# Nanobody mutants against a staphylococcal toxin 50 domain protein

The target was a bacterial toxin 50 domain-containing protein from Staphylococcus, possibly a single domain of it.

Target sequence: MKGKQTPSYTLLKNDELNKMLNQKFGTGRLIIENERKWKNKEIINFGQIIGKYYIDGKFIETKWGTVHYSKTGSHIIPNGKEGK

Starting nanobody (numbered sequentially, not by an antibody scheme): QVQLVESGGGLVQAGGSLRLSCAASGATFSLLIMTWFRQAPGKEREFVAAVGRNGGNTTYLPSVKGRFTISRDNAKNTVYLQMSSLKPEDTAVYYCGGERLDFSSGFNLKTYWGQGTQVTVSS

Computed backbone of the complex, before any changes:
Amino acid sequence: MKGKQTPSYTLLKNDELNKMLNQKFGTGRLIIENERKWKNKEIINFGQIIGKYYIDGKFIETKWGTVHYSKTGSHIIPNGKEGK
Amino acid sequence: QVQLVESGGGLVQAGGSLRLSCAASGATFSLLIMTWFRQAPGKEREFVAAVGRNGGNTTYLPSVKGRFTISRDNAKNTVYLQMSSLKPEDTAVYYCGGERLDFSSGFNLKTYWGQGTQVTVSS
């Protein structure tokens, strides 16, 4: 099997996610994709279940997510521990 | 509203050390991710280091890892860049950056920059 990724999804309403993100911003691991700038991504342990991700035929609950920041909004992609 | 002011730059011989400081005002410093960037003449600005709000989560440009240390003192609203084993290729204007989340209409990223401090490493 090629390790194909499958979609993850959040289990919380947007206002709950926004509140948690406001508290957790800048407390996780900052992602540097190349030498020139911070990639506007952060891997965060939210400390509570925020969603599910798919691995090996199963959806698994997770406290972890990768946050993608932008000037026009941000979103959370649930994933395994430490962004895996 | 947010002002960032760098200091500590100067002329140093290769192998030497410098400590850069960046003082922040006009915002709650503990809400900011703090960064250092640098720009050499004729080149694009490049990332050097970043530190999370609580001081524990650091990330470095690979070519400076092990030589540079970023740290912050939230009581003094200041971020530092301790530079050691300096090389001529470290010569650049060093800029302090700050980033925070603005949640008033959807968690938008806000970025602030200082005016820069010159570091020159002679051979």
């Amino acid at each position: 099997m090629k390790g194909k990724q499958t979609p993850s999804y959040t289990l919380l309403k947007n206002d709950e996610l926004n509140k948690m993100l406001n508290q957790k911003f800048g407390t996780g691991r900052l992602i540097i994709e190349n030498e020139r700038k911070w990639k506007n991504k952060e891997i965060i342990n939210f400390g509570q279940i925020i969603g599910k991700y798919y691995i090996d035929g199963k959806f698994i609950e997770t406290k972890w997510g990768t946050v993608h920041y932008s000037k026009t909004g941000s979103h959370i992609i649930p994933n395994g521990k430490e962004g895996k | 509203q947010v002002q960032l002011v760098e200091s500590g730059g100067g002329l140093v011989q290769a192998g030497g050390s410098l400590r850069l400081s960046c003082a922040a005002s006009g915002a709650t410093f503990s809400l900011l991710i703090m960064t250092w960037f640098r720009q050499a003449p004729g080149k694009e600005r490049e990332f050097v280091a970043a530190v999370g709000r609580n001081g524990g989560n650091t990330t470095y440009l690979p070519s400076v890892k092990g030589r540079f240390t970023i740290s912050r003192d939230n009581a003094k609203n200041t971020v530092y860049l301790q530079m050691s084993s300096l090389k001529p290729e470290d010569t650049a204007v060093y800029y302090c950056g700050g980033e925070r989340l603005d949640f008033s209409s959807g968690f938008n990223l806000k970025t602030y920059w200082g005016q820069g401090t010159q570091v020159t490493v002679s051979s």

Every structure and effect described here comes from computational prediction, not measurement.

## 1. L109A

In the starting design, Leu109 of CDR3 lay against the target's Phe25, Trp38, Asn40 and Tyr69, and formed a main-chain hydrogen bond with Ser70. Shortening it to alanine was predicted to impair binding. The mutant could not be placed reliably on the target, so its contacts were unknown. In this sequence, the leucine probably helped anchor the loop among the aromatic rings.

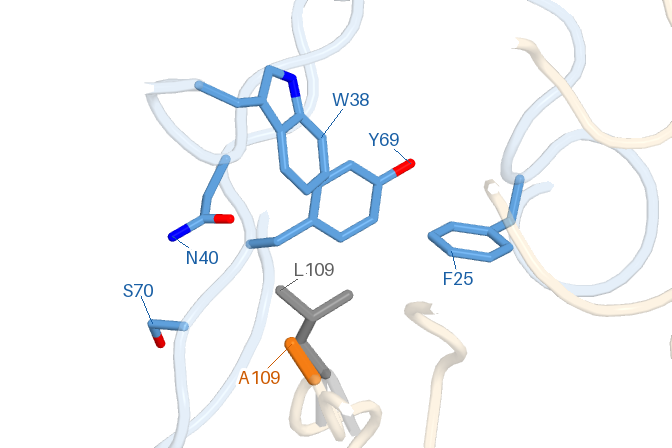
L109A near the target's Phe25, Trp38, Tyr69 and Ser70, with the old side chain in gray, the new one in orange and target residues in blue. Throughout, dashed lines are the polar contacts of just the one model drawn; the text goes by what most predictions agree on, which may be fewer bonds.

## 2. R100V

Arg100 in CDR3 only grazed the target's Phe25. With valine there, the mutant ranked about level with the starting design and was not kept. Valine was just as peripheral, suggesting that arginine's length and charge contributed little.

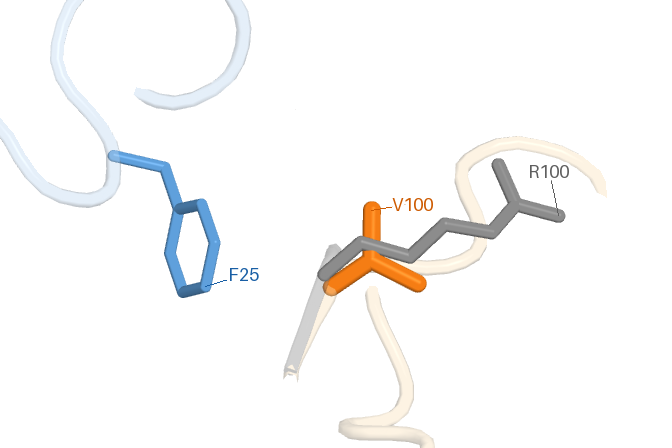
R100V beside the target's Phe25.

## 3. N108T

CDR3's Asn108 rested on the target's Lys71 and Thr72 and hydrogen-bonded to the backbone of Lys71 and Gly73. Threonine left the modelled interface about as good as before, and the starting design stayed. The packing survived while the hydrogen bonds disappeared, so those bonds seemed dispensable here.

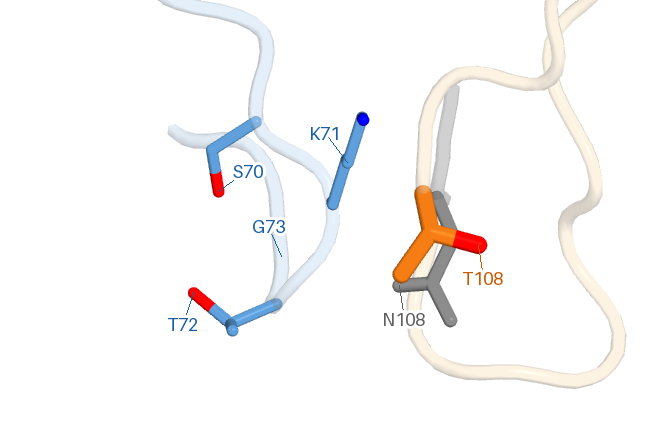
N108T along the target's loop from Ser70 to Gly73.

## 4. E99R

Glu99 in CDR3 leaned on the target's Trp38. Reversing its charge had no clear effect on predicted binding, and the mutation was dropped. Arginine kept that contact and added a hydrogen bond to the target's Asn40. Losses elsewhere, including the salt bridge from framework Glu44 to the target's Arg36, may have offset the gain.

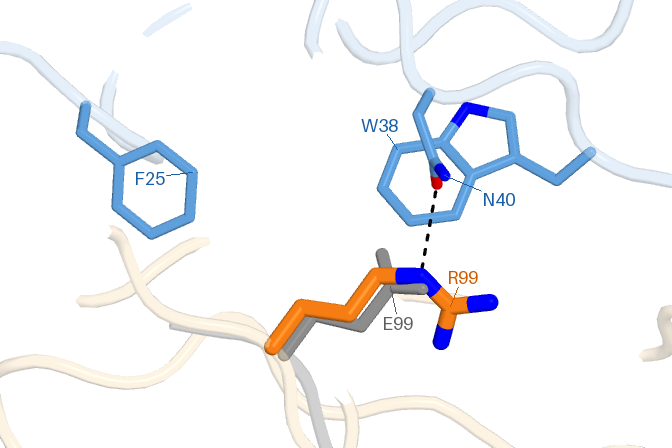
E99R with the target's Phe25, Trp38 and Asn40.

## 5. E99G

This mutation removed the Glu99 side chain that met the target's Trp38. By the model, the mutant was about as likely to bind as the starting design, which remained in place. Glycine lost Trp38 and only brushed Phe25, implying that glutamate had offered little net benefit.

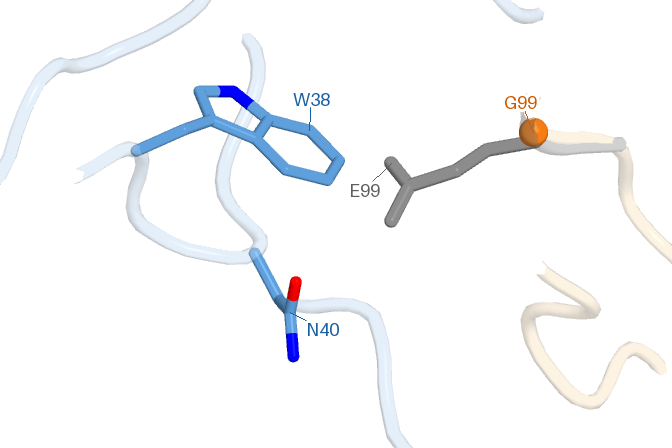
E99G near the target's Trp38 and Asn40.

## 6. G52D

Gly52 in CDR2 made only glancing contact with the target's Gly26. Aspartate was predicted to diminish binding sharply. No dependable pose emerged to show why, but a charged side chain may not have fitted where the binder approached the target's backbone. Sparse contacts need not mean spare room.

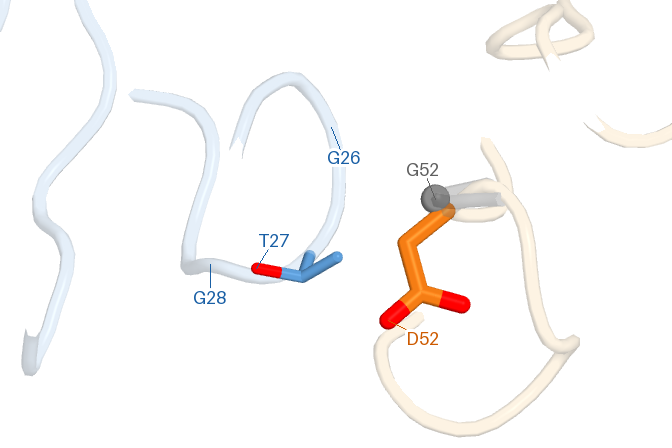
G52D facing the target's Gly26, Thr27 and Gly28.

## 7. L101Y

CDR3's Leu101 sat in a hydrophobic patch formed by the target's Leu21, Phe25 and Tyr69. The tyrosine mutant ranked much the same and was set aside. Its ring covered the same patch and reached Asn22, and it gained a hydrogen bond to Asn18. Covering the patch apparently mattered more than adding polar contacts around it.

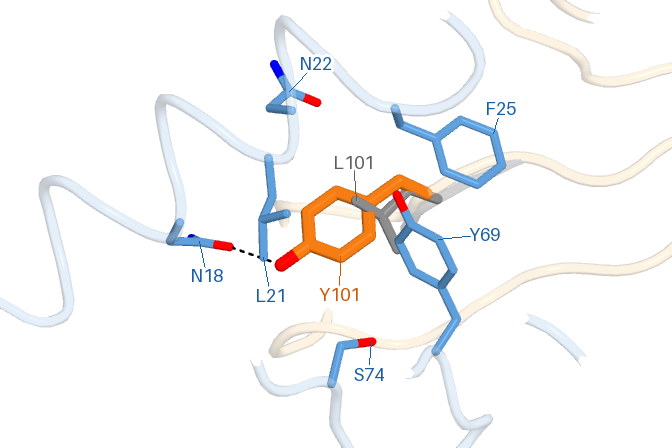
L101Y among the target's Asn18, Leu21, Asn22, Phe25 and Tyr69.

## 8. F103Y

Phe103 in CDR3 lay against Asn22 on the target's helix. Adding a hydroxyl left predicted binding essentially unchanged, so phenylalanine stayed. Tyrosine kept the packing and hydrogen-bonded to Asn22, a bond that may merely have replaced one with water.

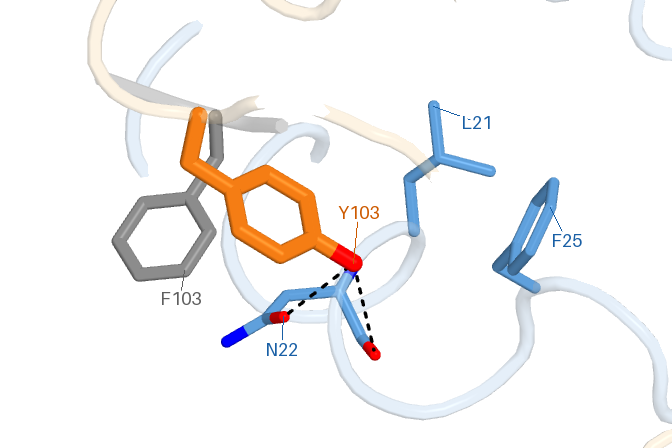
F103Y beside the target's Leu21, Asn22 and Phe25.

## 9. R100K

Here lysine replaced the binder's Arg100, which skimmed the target's Phe25. The modelled interface neither improved nor deteriorated appreciably, and the mutation was not adopted. Lysine made the same marginal contact. Together with the valine mutant, this suggested a tolerant position in the starting design.

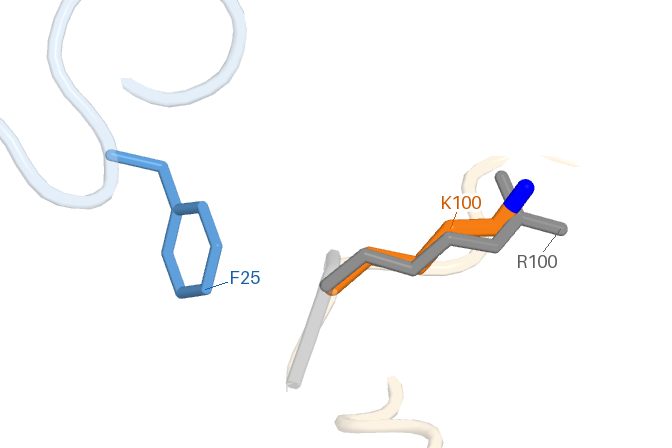
R100K next to the target's Phe25.

## 10. R53F

Arg53 in CDR2 hydrogen-bonded to the backbone of the target's Gln23 and Phe25, packed against Phe25 and Gly26, and paired its own main chain with Gly26. The phenylalanine mutant was far less likely to bind, by the model, and had no trustworthy pose. Arginine can donate hydrogen bonds to exposed carbonyls at the end of a helix. A phenyl ring cannot, which probably cost CDR2 an anchor.

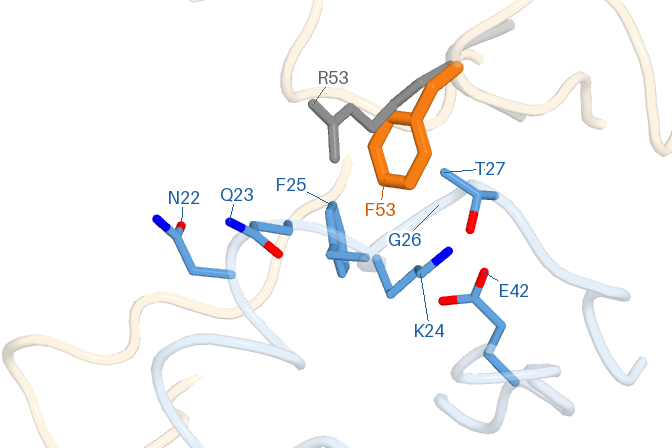
R53F, overlaid on the earlier design's pose, near the target's Gln23, Phe25 and Gly26.

## 11. F107R

Phe107 in CDR3 touched Asn18 and Leu21 on the target's helix, and its backbone hydrogen-bonded to Ser74. Arginine was predicted to boost binding, and this mutant became the best design so far. Arg107 hydrogen-bonded to the target's Asn14 and Asn18 and bonded more extensively with Ser74. The binder's Phe103 meanwhile settled against Asn18 and Leu21. A long, flexible hydrogen-bond donor appeared to suit these polar residues better than a ring, with Phe103 taking over the hydrophobic contact.

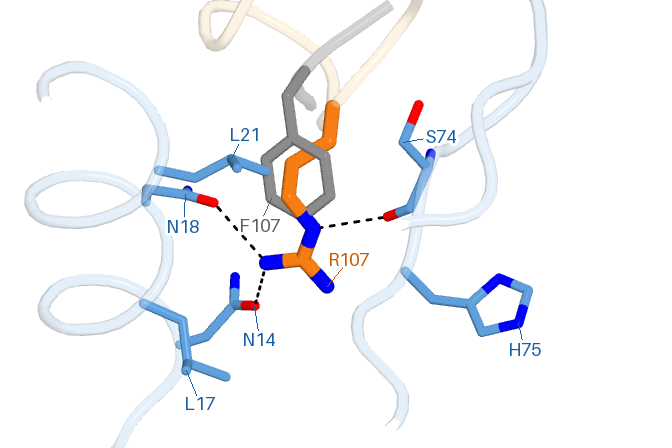
F107R with the target's Asn14, Leu17, Asn18, Leu21 and Ser74.

## 12. L109A

In the design carrying F107R, the binder's Leu109 touched the target's Phe25, Tyr69 and Ser70, but no longer Trp38 or Asn40. With alanine in its place, the modelled interface improved, making F107R/L109A the best design so far.

Ala109 gave up Phe25 but kept Tyr69, Ser70 and the main-chain bond to Ser70. The binder's Ile33 moved from Phe25 to Tyr69, and its Arg100 came to rest on Phe25. The same mutation had ranked worse in the starting design. Perhaps Arg107 now secured the loop, so that leucine was no longer needed and a smaller residue let its neighbors settle closer.

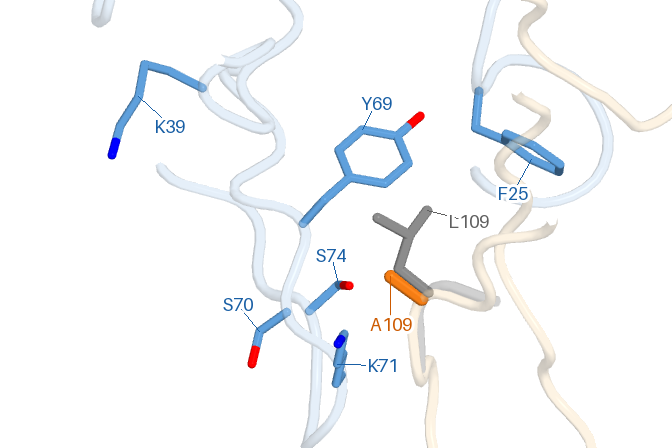
L109A near the target's Phe25, Tyr69 and Ser70.

## 13. L101H

The binder's Leu101 still covered the target's Leu21, Phe25 and Tyr69. The histidine mutant ranked worse than the best design so far and was discarded. His101 kept both aromatic contacts but lost Leu21, and the binder's Arg107 lost its hydrogen bond to Asn14. Since tyrosine had been tolerated earlier, the likely problem was histidine's smaller, more polar ring covering the patch poorly.

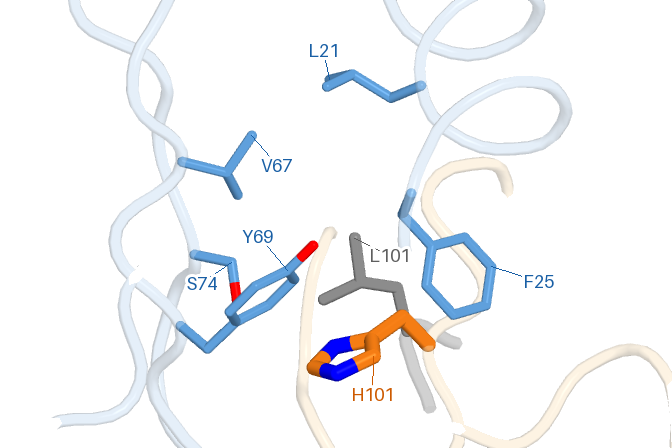
L101H with the target's Leu21, Phe25 and Tyr69.

## 14. T59L

Thr59 in CDR2 contacted the target's Ile32. Leucine made no appreciable difference to predicted binding and was not carried forward. It spread across the target's Leu30, Ile31 and Ile32, and the contacts did not explain why this extra hydrophobic packing brought no gain.

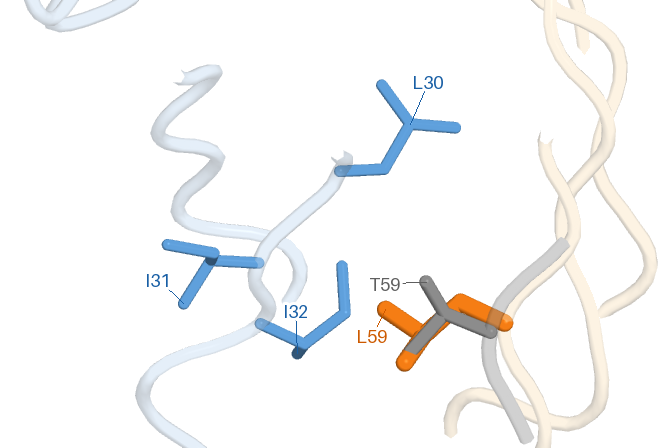
T59L against the target's Leu30, Ile31 and Ile32.

## 15. E99Q

The binder's Glu99 now lay against both Trp38 and Tyr69 of the target. Its neutral counterpart, glutamine, was predicted to improve binding, and E99Q/F107R/L109A became the best design so far. Gln99 kept Tyr69 and hydrogen-bonded to Asn40, while Thr35 of CDR1 picked up Trp38.

An amide may be easier to bury beside aromatic rings than a carboxylate. Arginine had also reached Asn40, and glycine had also removed the charge, both without benefit in the starting design. The gain may therefore have needed a neutral side chain that could hydrogen-bond, the two earlier mutations, or both.

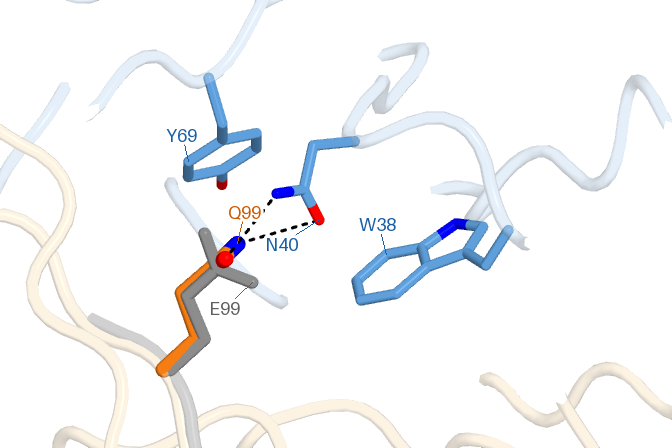
E99Q among the target's Trp38, Asn40 and Tyr69.

## 16. N108G

The binder's Asn108 packed against the target's Lys71 and Thr72 and hydrogen-bonded to the Gly73 backbone. With glycine, the modelled interface deteriorated severely, so asparagine was retained. Gly108 only skirted that target loop, and the binder's Gln99 and Ala109 both lost Tyr69. Threonine had preserved the packing at no clear cost in the starting design, so the damage probably came from lost packing or a more flexible CDR3.

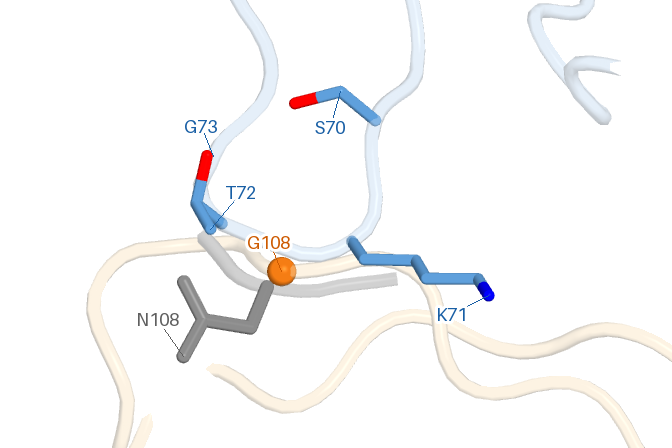
N108G along the target's Ser70, Lys71, Thr72 and Gly73.

## 17. R107Y

The binder's Arg107 hydrogen-bonded to the target's Asn14, Asn18 and Ser74 and also touched Leu17. Tyrosine was predicted to impair binding heavily and was rejected. It kept only the packing against Asn18 and a bond from its backbone to Ser74. Like the original phenylalanine, a rigid ring seemed unable to reproduce arginine's hydrogen-bond network, even with a hydroxyl.

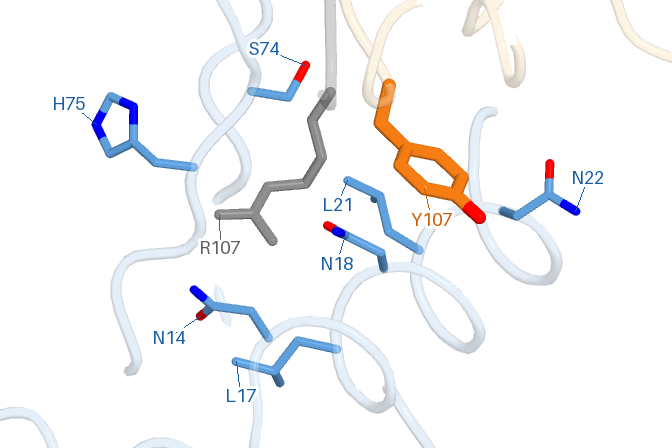
R107Y near the target's Asn14, Leu17, Asn18 and Ser74.

## The resulting design

The best design overall carried E99Q/F107R/L109A, all in CDR3. It ranked far better than the starting design, although its predicted interface was only moderately confident.

Final sequence: QVQLVESGGGLVQAGGSLRLSCAASGATFSLLIMTWFRQAPGKEREFVAAVGRNGGNTTYLPSVKGRFTISRDNAKNTVYLQMSSLKPEDTAVYYCGGQRLDFSSGRNAKTYWGQGTQVTVSS

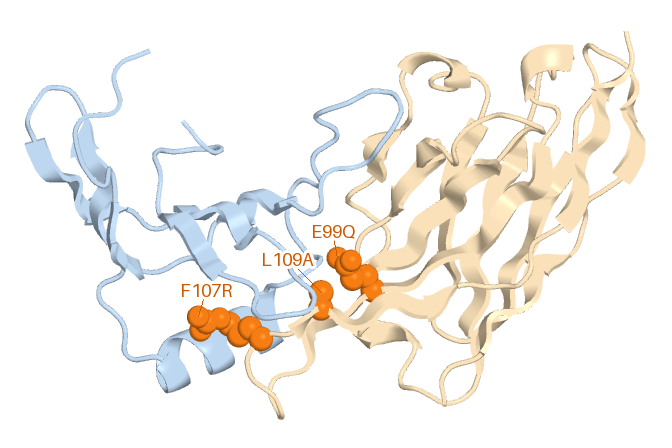
The whole final complex, with the target in pale blue, the binder in pale orange and the side chains that differ from the start as orange spheres.

## What the predictions favor against this target

The predictions favored a CDR3 spanning the target's helix and its Tyr69 to Ser74 loop. At binder position 107 they preferred arginine, reaching Asn14, Asn18 and Ser74. Position 101 needed enough hydrophobic surface to cover Leu21, Phe25 and Tyr69, and position 108 a side chain resting on Lys71 and Thr72. Alanine at 109 was favored only once Arg107 was present, and glutamine at 99, bonding to Asn40, helped in the design carrying both. In CDR2, the predictions supported keeping Gly52 and Arg53 against the target's backbone around Phe25 and Gly26.

They argued against aspartate at 52, phenylalanine at 53, histidine at 101, the aromatic residues tried at 107 and glycine at 108. Substitutions at 59, 100 and 103 made little difference, and added contacts alone did not reliably raise predicted binding.